# Fitting a helical minibinder to a DUF4352 domain

How do you bind a surface where hydrophobic side chains are interspersed with charges and exposed backbone? This site on the DUF4352 domain-containing protein from Weizmannia sp. CD-2023 asks a binder to cover the nonpolar patches without stranding the polar groups between them.

Target sequence: MTNDTGNVNNVNDPLTIKQGAKLGNNYGVRLNSVHKDGNELVLTVTLENKEPKKLVISPDLFQLKNNDEEQLDFIRADFNKDLAPGKKMEGTLTYKLTGKAPYRFIATSVHSTADKAEWEIDEKDL

Starting 64-residue minibinder: SMQEELENFATNVQRLKLTEEEREEVQERMFRLRELYVRIEEEGDPELEREFEREFRELRRRFQ

Co-folded model of the target and the binder:
Amino acid sequence: MTNDTGNVNNVNDPLTIKQGAKLGNNYGVRLNSVHKDGNELVLTVTLENKEPKKLVISPDLFQLKNNDEEQLDFIRADFNKDLAPGKKMEGTLTYKLTGKAPYRFIATSVHSTADKAEWEIDEKDL
Amino acid sequence: SMQEELENFATNVQRLKLTEEEREEVQERMFRLRELYVRIEEEGDPELEREFEREFRELRRRFQ
Repeated sequence: MTNDTGNVNNVNDPLTIKQGAKLGNNYGVRLNSVHKDGNELVLTVTLENKEPKKLVISPDLFQLKNNDEEQLDFIRADFNKDLAPGKKMEGTLTYKLTGKAPYRFIATSVHSTADKAEWEIDEKDL
Repeated sequence: SMQEELENFATNVQRLKLTEEEREEVQERMFRLRELYVRIEEEGDPELEREFEREFRELRRRFQ
């Protein structure tokens, strides 16, 4: 299920896996899948730059929390740091798996902390 | 490189226990640094490079 038609963040409910969010006018994030790899949680995402200029992507734009609202430790990102105008890229974010589901994945706009999207990841999704 | 240092900082800060206020501050300052970086690449202006270094030094001192 995609959220390409301009559907904004759910005001009352978090997004689910395979849904995308539009952050600001021209930056998109979709959580494609999540899987457990030993003591790690690996999130596959698609990032889209619809702006006319390059965006720089870095790990501070993302956060993963467990059921106790504790931040999971970030391990690595596997995607290009630069996202050229008009391009999409797929990559992974890896966190140390601590605590219990449900987890919340949070993506922040490259332009404003006021523009955030949240996904819920349930035990069944692992 | 400037980009490598930004990524290293961003990786390290993600491992800190920050309050929500501190996290927002880091994110806002990172917005500015990334904007400066893109402009430095496009324009090559030494003044922009000095501004980047000043802002980044202050950020690292605060969240080191």

Binder helix 1 runs past target P59, F74 and K81, helix 2 covers target V56 and the V110 to T113 loop, and both meet target D60. All structures and outcomes here are computed, with binding judged by a prediction model's interface score rather than by experiment. Each design is compared with the parent sequence, meaning the best one so far.

## 1. L16->Q and Q27->W

Binder loop residue L16 only grazes target Q71, while Q27 on helix 2 hydrogen-bonds to target T108 and the D60 backbone. The predicted effect is strongly negative, so the parent stays.

W27 lies along target V110 to T113 and bonds to the S109 backbone, giving up both original hydrogen bonds. The indole may be too bulky for glutamine's place, although losing leucine could also unsettle the binder's loop.

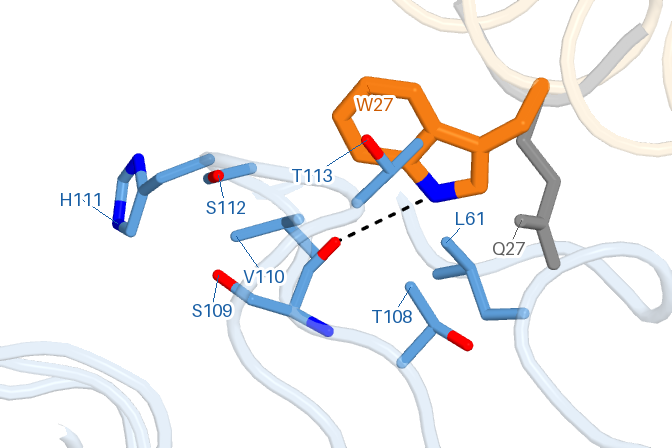
Q27->W beside target L61 and T108 to T113, with the old side chain gray, the new one orange and target residues blue. These views use one predicted model apiece and draw its polar contacts as dashes; only those that persist from model to model count as bonds in the text.

## 2. R23->K and E28->W

On helix 2, R23 rests against target Q63 and hydrogen-bonds to Q71, while E28 hardly reaches target T113. This design is far inferior by the score and is dropped.

K23 keeps the bond to target Q71, and W28 finds no new packing. Binder Q27 loses its bond to the target D60 backbone, which may contribute, but the two replacements cannot be separated.

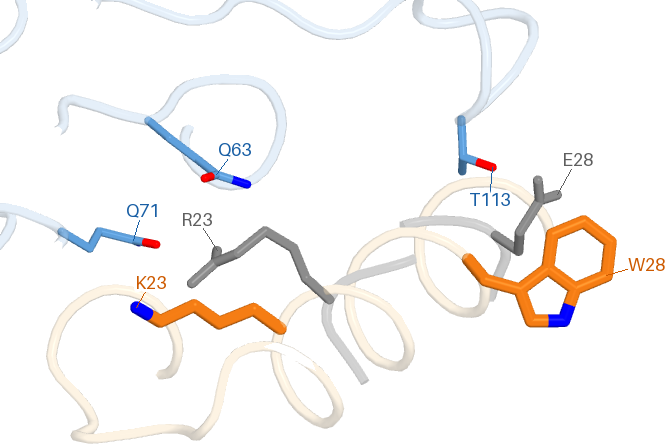
R23->K and E28->W with target Q63, Q71 and T113.

## 3. Q3->L and A10->S

On helix 1, Q3 hydrogen-bonds to target D82 and A10 sits against target D60. The pair is predicted to be beneficial, and both replacements enter the parent sequence.

L3 packs against target V56, K81 and D82, while S10 hydrogen-bonds to both the side chain and backbone of target D60. Broader nonpolar coverage and a small hydroxyl partner for the aspartate are both plausible reasons.

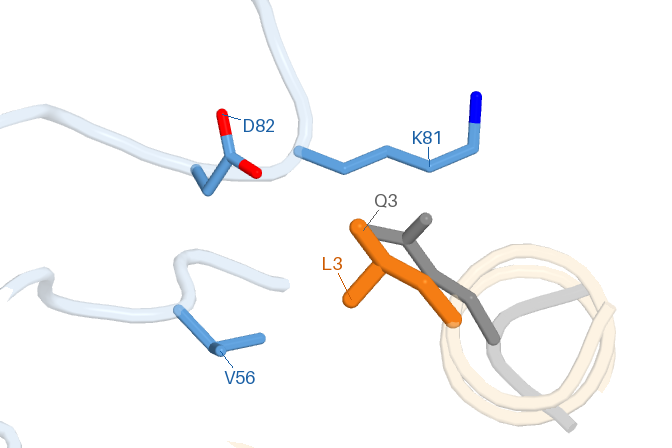
Q3->L with target V56, K81 and D82.

## 4. F31->Y and R34->K

On helix 2, F31 covers target V110 to T113. R34 touches target V56 and L61, hydrogen-bonds to S58 and forms a salt bridge with D60. The replacements are predicted to be neutral and are not kept.

K34 preserves both polar interactions, as another flexible cation reasonably might. Y31 covers only target V110 and H111, but new polar contacts elsewhere may compensate.

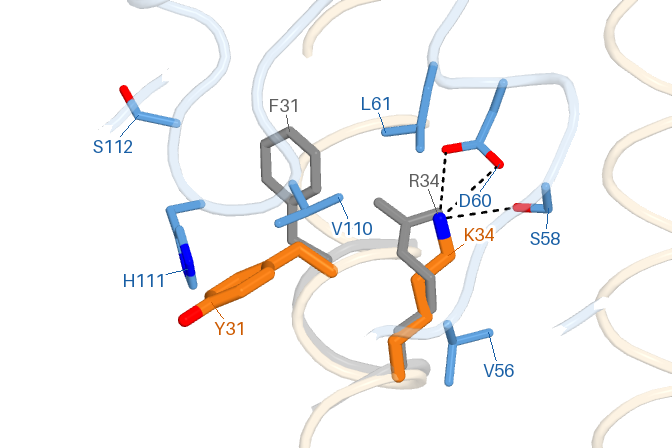
R34->K and F31->Y with target V56, S58, D60, L61 and V110 to S112.

## 5. S10->T and F31->K

Binder S10 bonds to target D60, and F31 lies over the target's V110 to T113 loop. The score is essentially level, leaving the parent in place.

T10 trades the hydrogen bonds for packing against target P59 and D60, and K31 leans on target H111 and S112. Neither serine's bonds nor the aromatic ring appears indispensable.

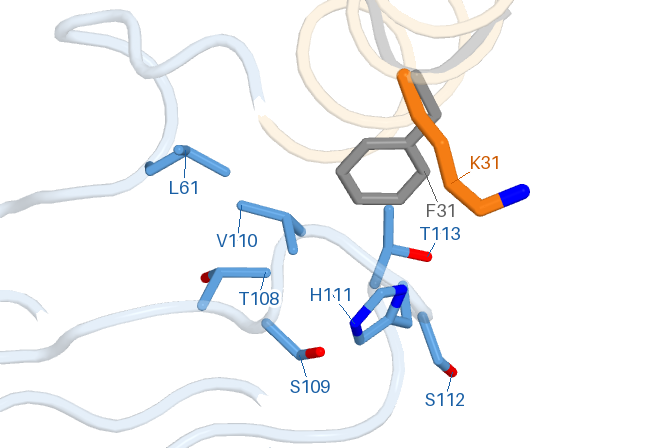
F31->K with target L61 and T108 to T113.

## 6. E28->D and R34->H

Binder E28 brushes target T113, while R34 engages target V56, S58, D60 and L61. The predicted effect is negligible, and neither replacement carries forward.

H34 retains only the packing against target V56. Losing a salt bridge so cheaply is surprising. Perhaps it is worth little near solvent, or a new bond from binder R15 to the target F74 backbone offsets it.

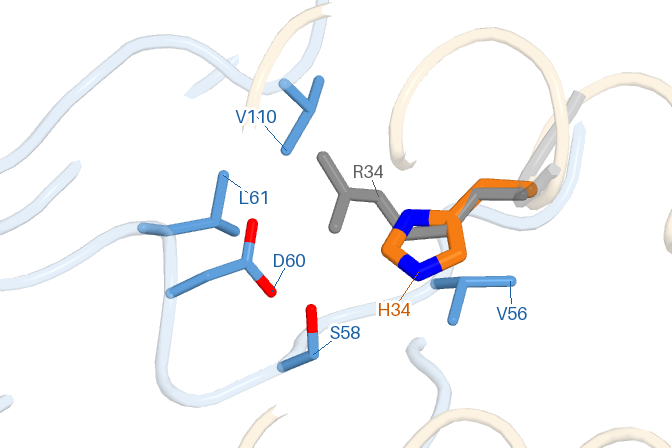
R34->H with target V56, S58, D60, L61 and V110.

## 7. Q27->R and E28->D

In the parent, Q27 bonds to the target D60 backbone and touches T113, which binder E28 just skims. This design is predicted to be neutral and is set aside.

R27 hydrogen-bonds to target Q63, and D28 to target T113. However, the arginine sits near positively charged target K116, and binder R23 loses its contacts, so gains and costs may cancel.

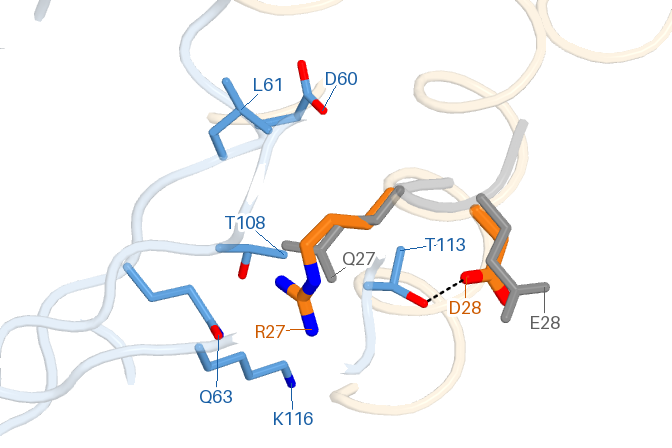
Q27->R and E28->D with target D60, Q63, T108, T113 and K116.

## 8. M30->N and R34->Y

M30 packs against target D60, and R34, a turn along helix 2, pairs with the same aspartate. The combination is predicted to be severely deleterious and is discarded.

The model cannot place this binder reliably, so there are no new contacts to interpret. Asparagine's poor helix propensity, tyrosine's bulk or the simultaneous loss of both contacts with target D60 could be responsible.

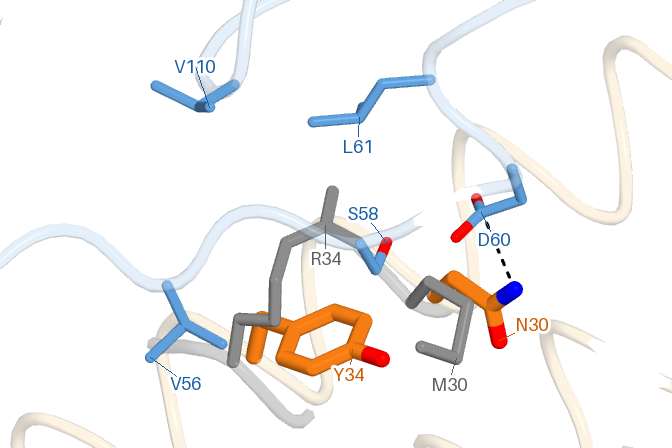
R34->Y and M30->N with target V56, S58, D60, L61 and V110.

## 9. E7->F and T11->S

On helix 1, E7 forms a salt bridge with target K81, and T11 rests on target F74. The result is superior by the score and becomes the parent sequence.

F7 packs against target S58, P59, F79 and K81, while S11 makes only glancing contact. Burying a ring among proline, phenylalanine and lysine's hydrocarbon stem probably outweighs the lost ion pair, though F7 is not tested alone.

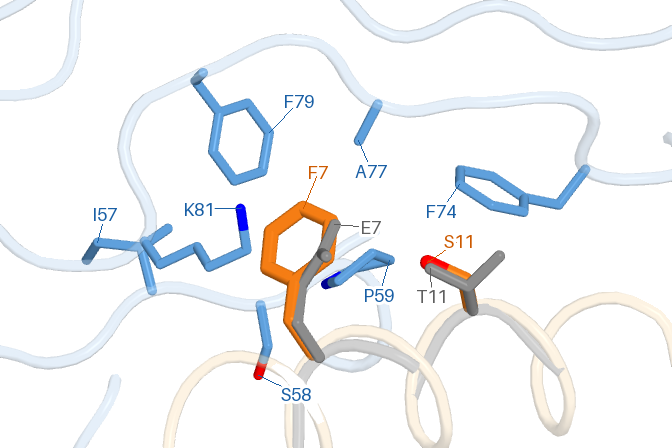
E7->F and T11->S with target S58, P59, F74, F79 and K81.

## 10. F31->I and L59->I

Binder F31 spans target V110 to T113, whereas L59 on helix 3 has no persistent target contact. The predicted effect is positive, and both replacements are kept.

I31 covers target V110 to S112, and nearby binder Q27 gains hydrogen bonds to target T108 and K116. The smaller hydrophobe may let helix 2 settle more favorably. Binder I59 remains off the interface but could contribute through the fold.

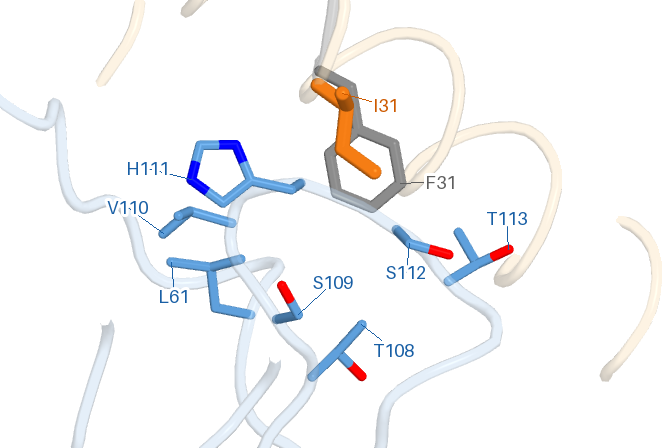
F31->I with target L61 and T108 to T113.

## 11. F7->I and I31->G

Binder F7 sits among target S58, P59, F79 and K81, and I31 covers target V110 to S112. By the score this design is inferior, so the parent stands.

I7 no longer packs against target P59 or F79, and G31 scarcely meets target V110. Lost coverage at either patch could explain the decline, as could glycine's tendency to loosen helices.

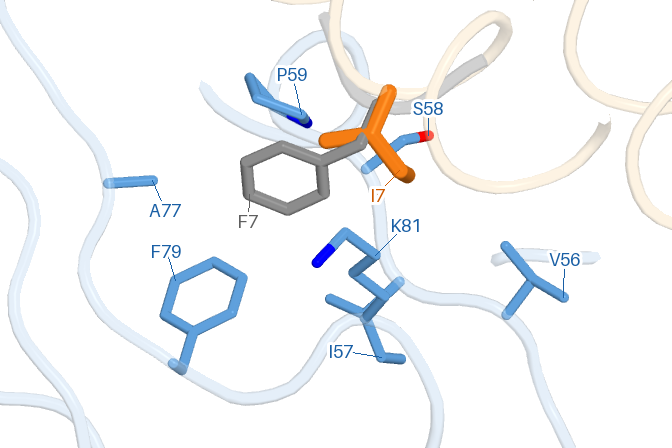
F7->I with target S58, P59, F79 and K81.

## 12. Q14->S and Q27->L

Q14 on helix 1 bonds to the backbone of target P59 and F62, and Q27 bonds to target T108, K116 and the D60 backbone. The predicted effect is neutral, and the parent is unchanged.

S14 bonds to the target D60 backbone and still touches F74, while L27 packs against target L61 and T108. These substitute contacts seem to make up for the glutamines' hydrogen bonds.

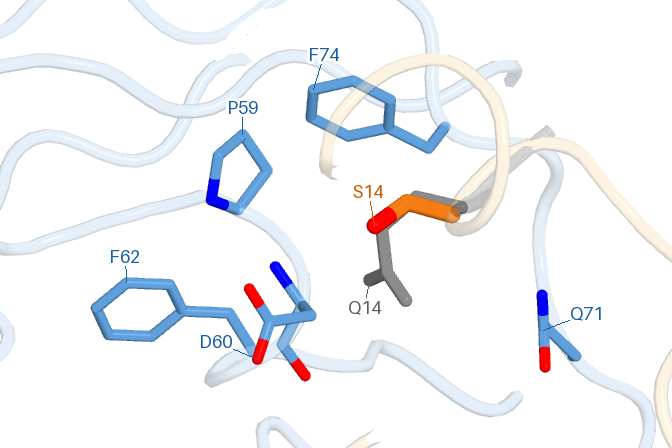
Q14->S with target P59, D60, F62, Q71 and F74.

## 13. E4->R and E35->L

E4 on helix 1 grazes target K81, and E35 on helix 2 grazes target H111. The design is comparable to the parent by the score and is not adopted.

R4 remains marginal and L35 has no lasting contact. Both positions are probably too peripheral for their charge to matter much.

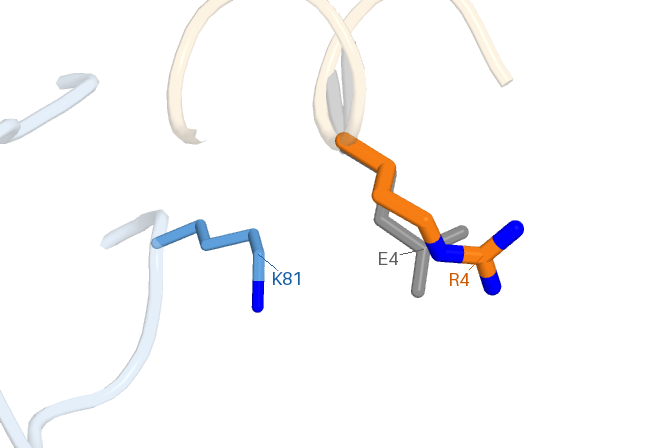
E4->R beside target K81.

## 14. Q14->M and E28->T

Besides its backbone bonds, binder Q14 packs against target P59, D60 and F74, while E28 now rests on target T113. These replacements are predicted to be neutral and are left behind.

M14 keeps that packing without the hydrogen bonds, and T28 largely withdraws from target T113. Together with design 12, this suggests that position 14 can work through either polar or nonpolar contact.

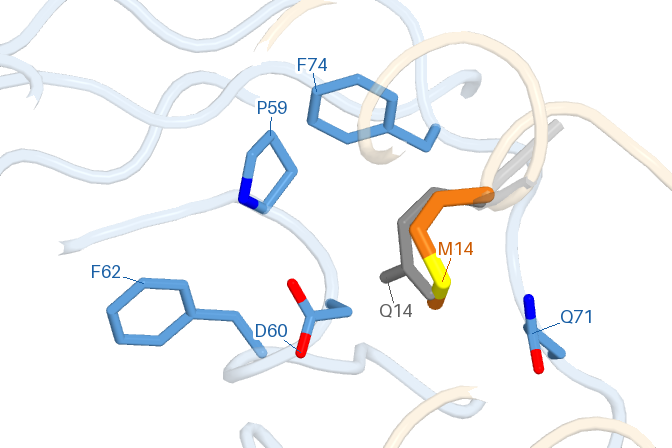
Q14->M with target P59, D60, F62, Q71 and F74.

## 15. E4->D and E42->R

Binder E4 lightly touches target K81, as E42 on helix 2 does target K53. Predicted binding hardly changes, so the parent remains.

D4 gains a salt bridge with target K81, while R42 puts a positive charge near target K53. The effects may cancel, or both may be weak at the solvated rim.

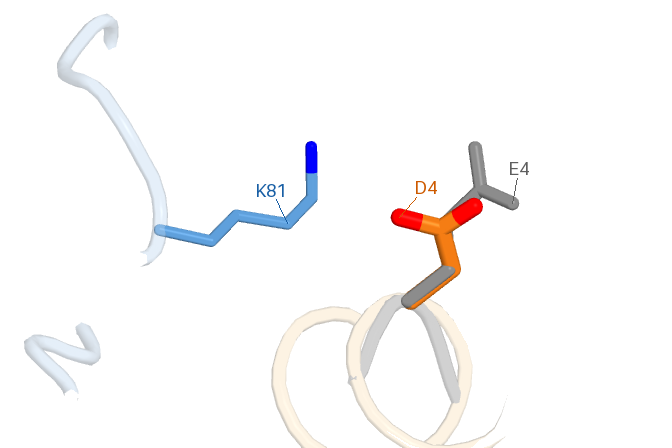
E4->D beside target K81.

## 16. S10->K and E41->D

Binder S10 touches target P59 and bonds to D60, and E41 on helix 2 pairs with target K54. The predicted effect is sharply negative, and neither replacement is kept.

D41 preserves its salt bridge. K10 lies against target S58 and D60 without hydrogen bonding, and binder L3, F7 and Q27 lose interactions with target D82, F79 and T108, respectively. The likeliest explanation is that lysine crowds a tight spot and shifts the interface, though D41 cannot be excluded.

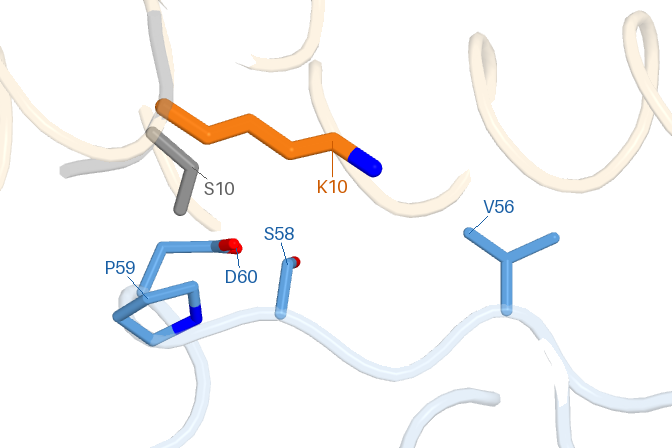
S10->K with target V56, S58, P59 and D60.

## What the predictions favor

The best sequence comes from design 10: SMLEELFNFSSNVQRLKLTEEEREEVQERMIRLRELYVRIEEEGDPELEREFEREFREIRRRFQ

It carries Q3->L, E7->F, A10->S, T11->S, F31->I and L59->I. It is far superior to the start by the score, with a confidently modelled interface.

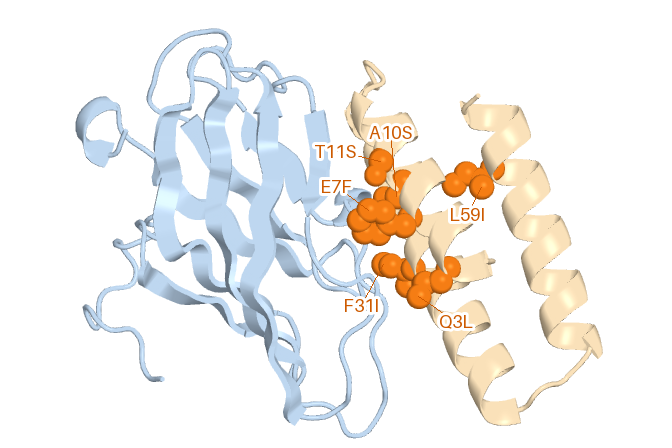
The final complex, with the target pale blue, the binder pale orange and side chains that differ from the start as orange spheres.

On helix 1, the predictions favor leucine at position 3 against target V56 and K81, an aromatic ring at 7 reaching target P59 and F79, and a small residue such as serine or threonine at 10 beside target D60. On helix 2, they favor a compact hydrophobe at 31 against target V110 to S112. Since replacements come in pairs, each preference is an inference.

Binder Q14, Q27 and R34 supply much of the polar network, yet accept some quite different side chains. Binder K17, E20 and E41 pair with target D73, K65 and K54, respectively, while the charge changes at binder positions 4, 35 and 42 show no net predicted benefit.

The changes to avoid, going by the predictions, are those found in the deleterious pairs: a long side chain at 10, tryptophan at 27, lysine at 23 with tryptophan at 28, trimming 7 and 31 together, and exchanging M30 and R34 for asparagine and tyrosine beside target D60.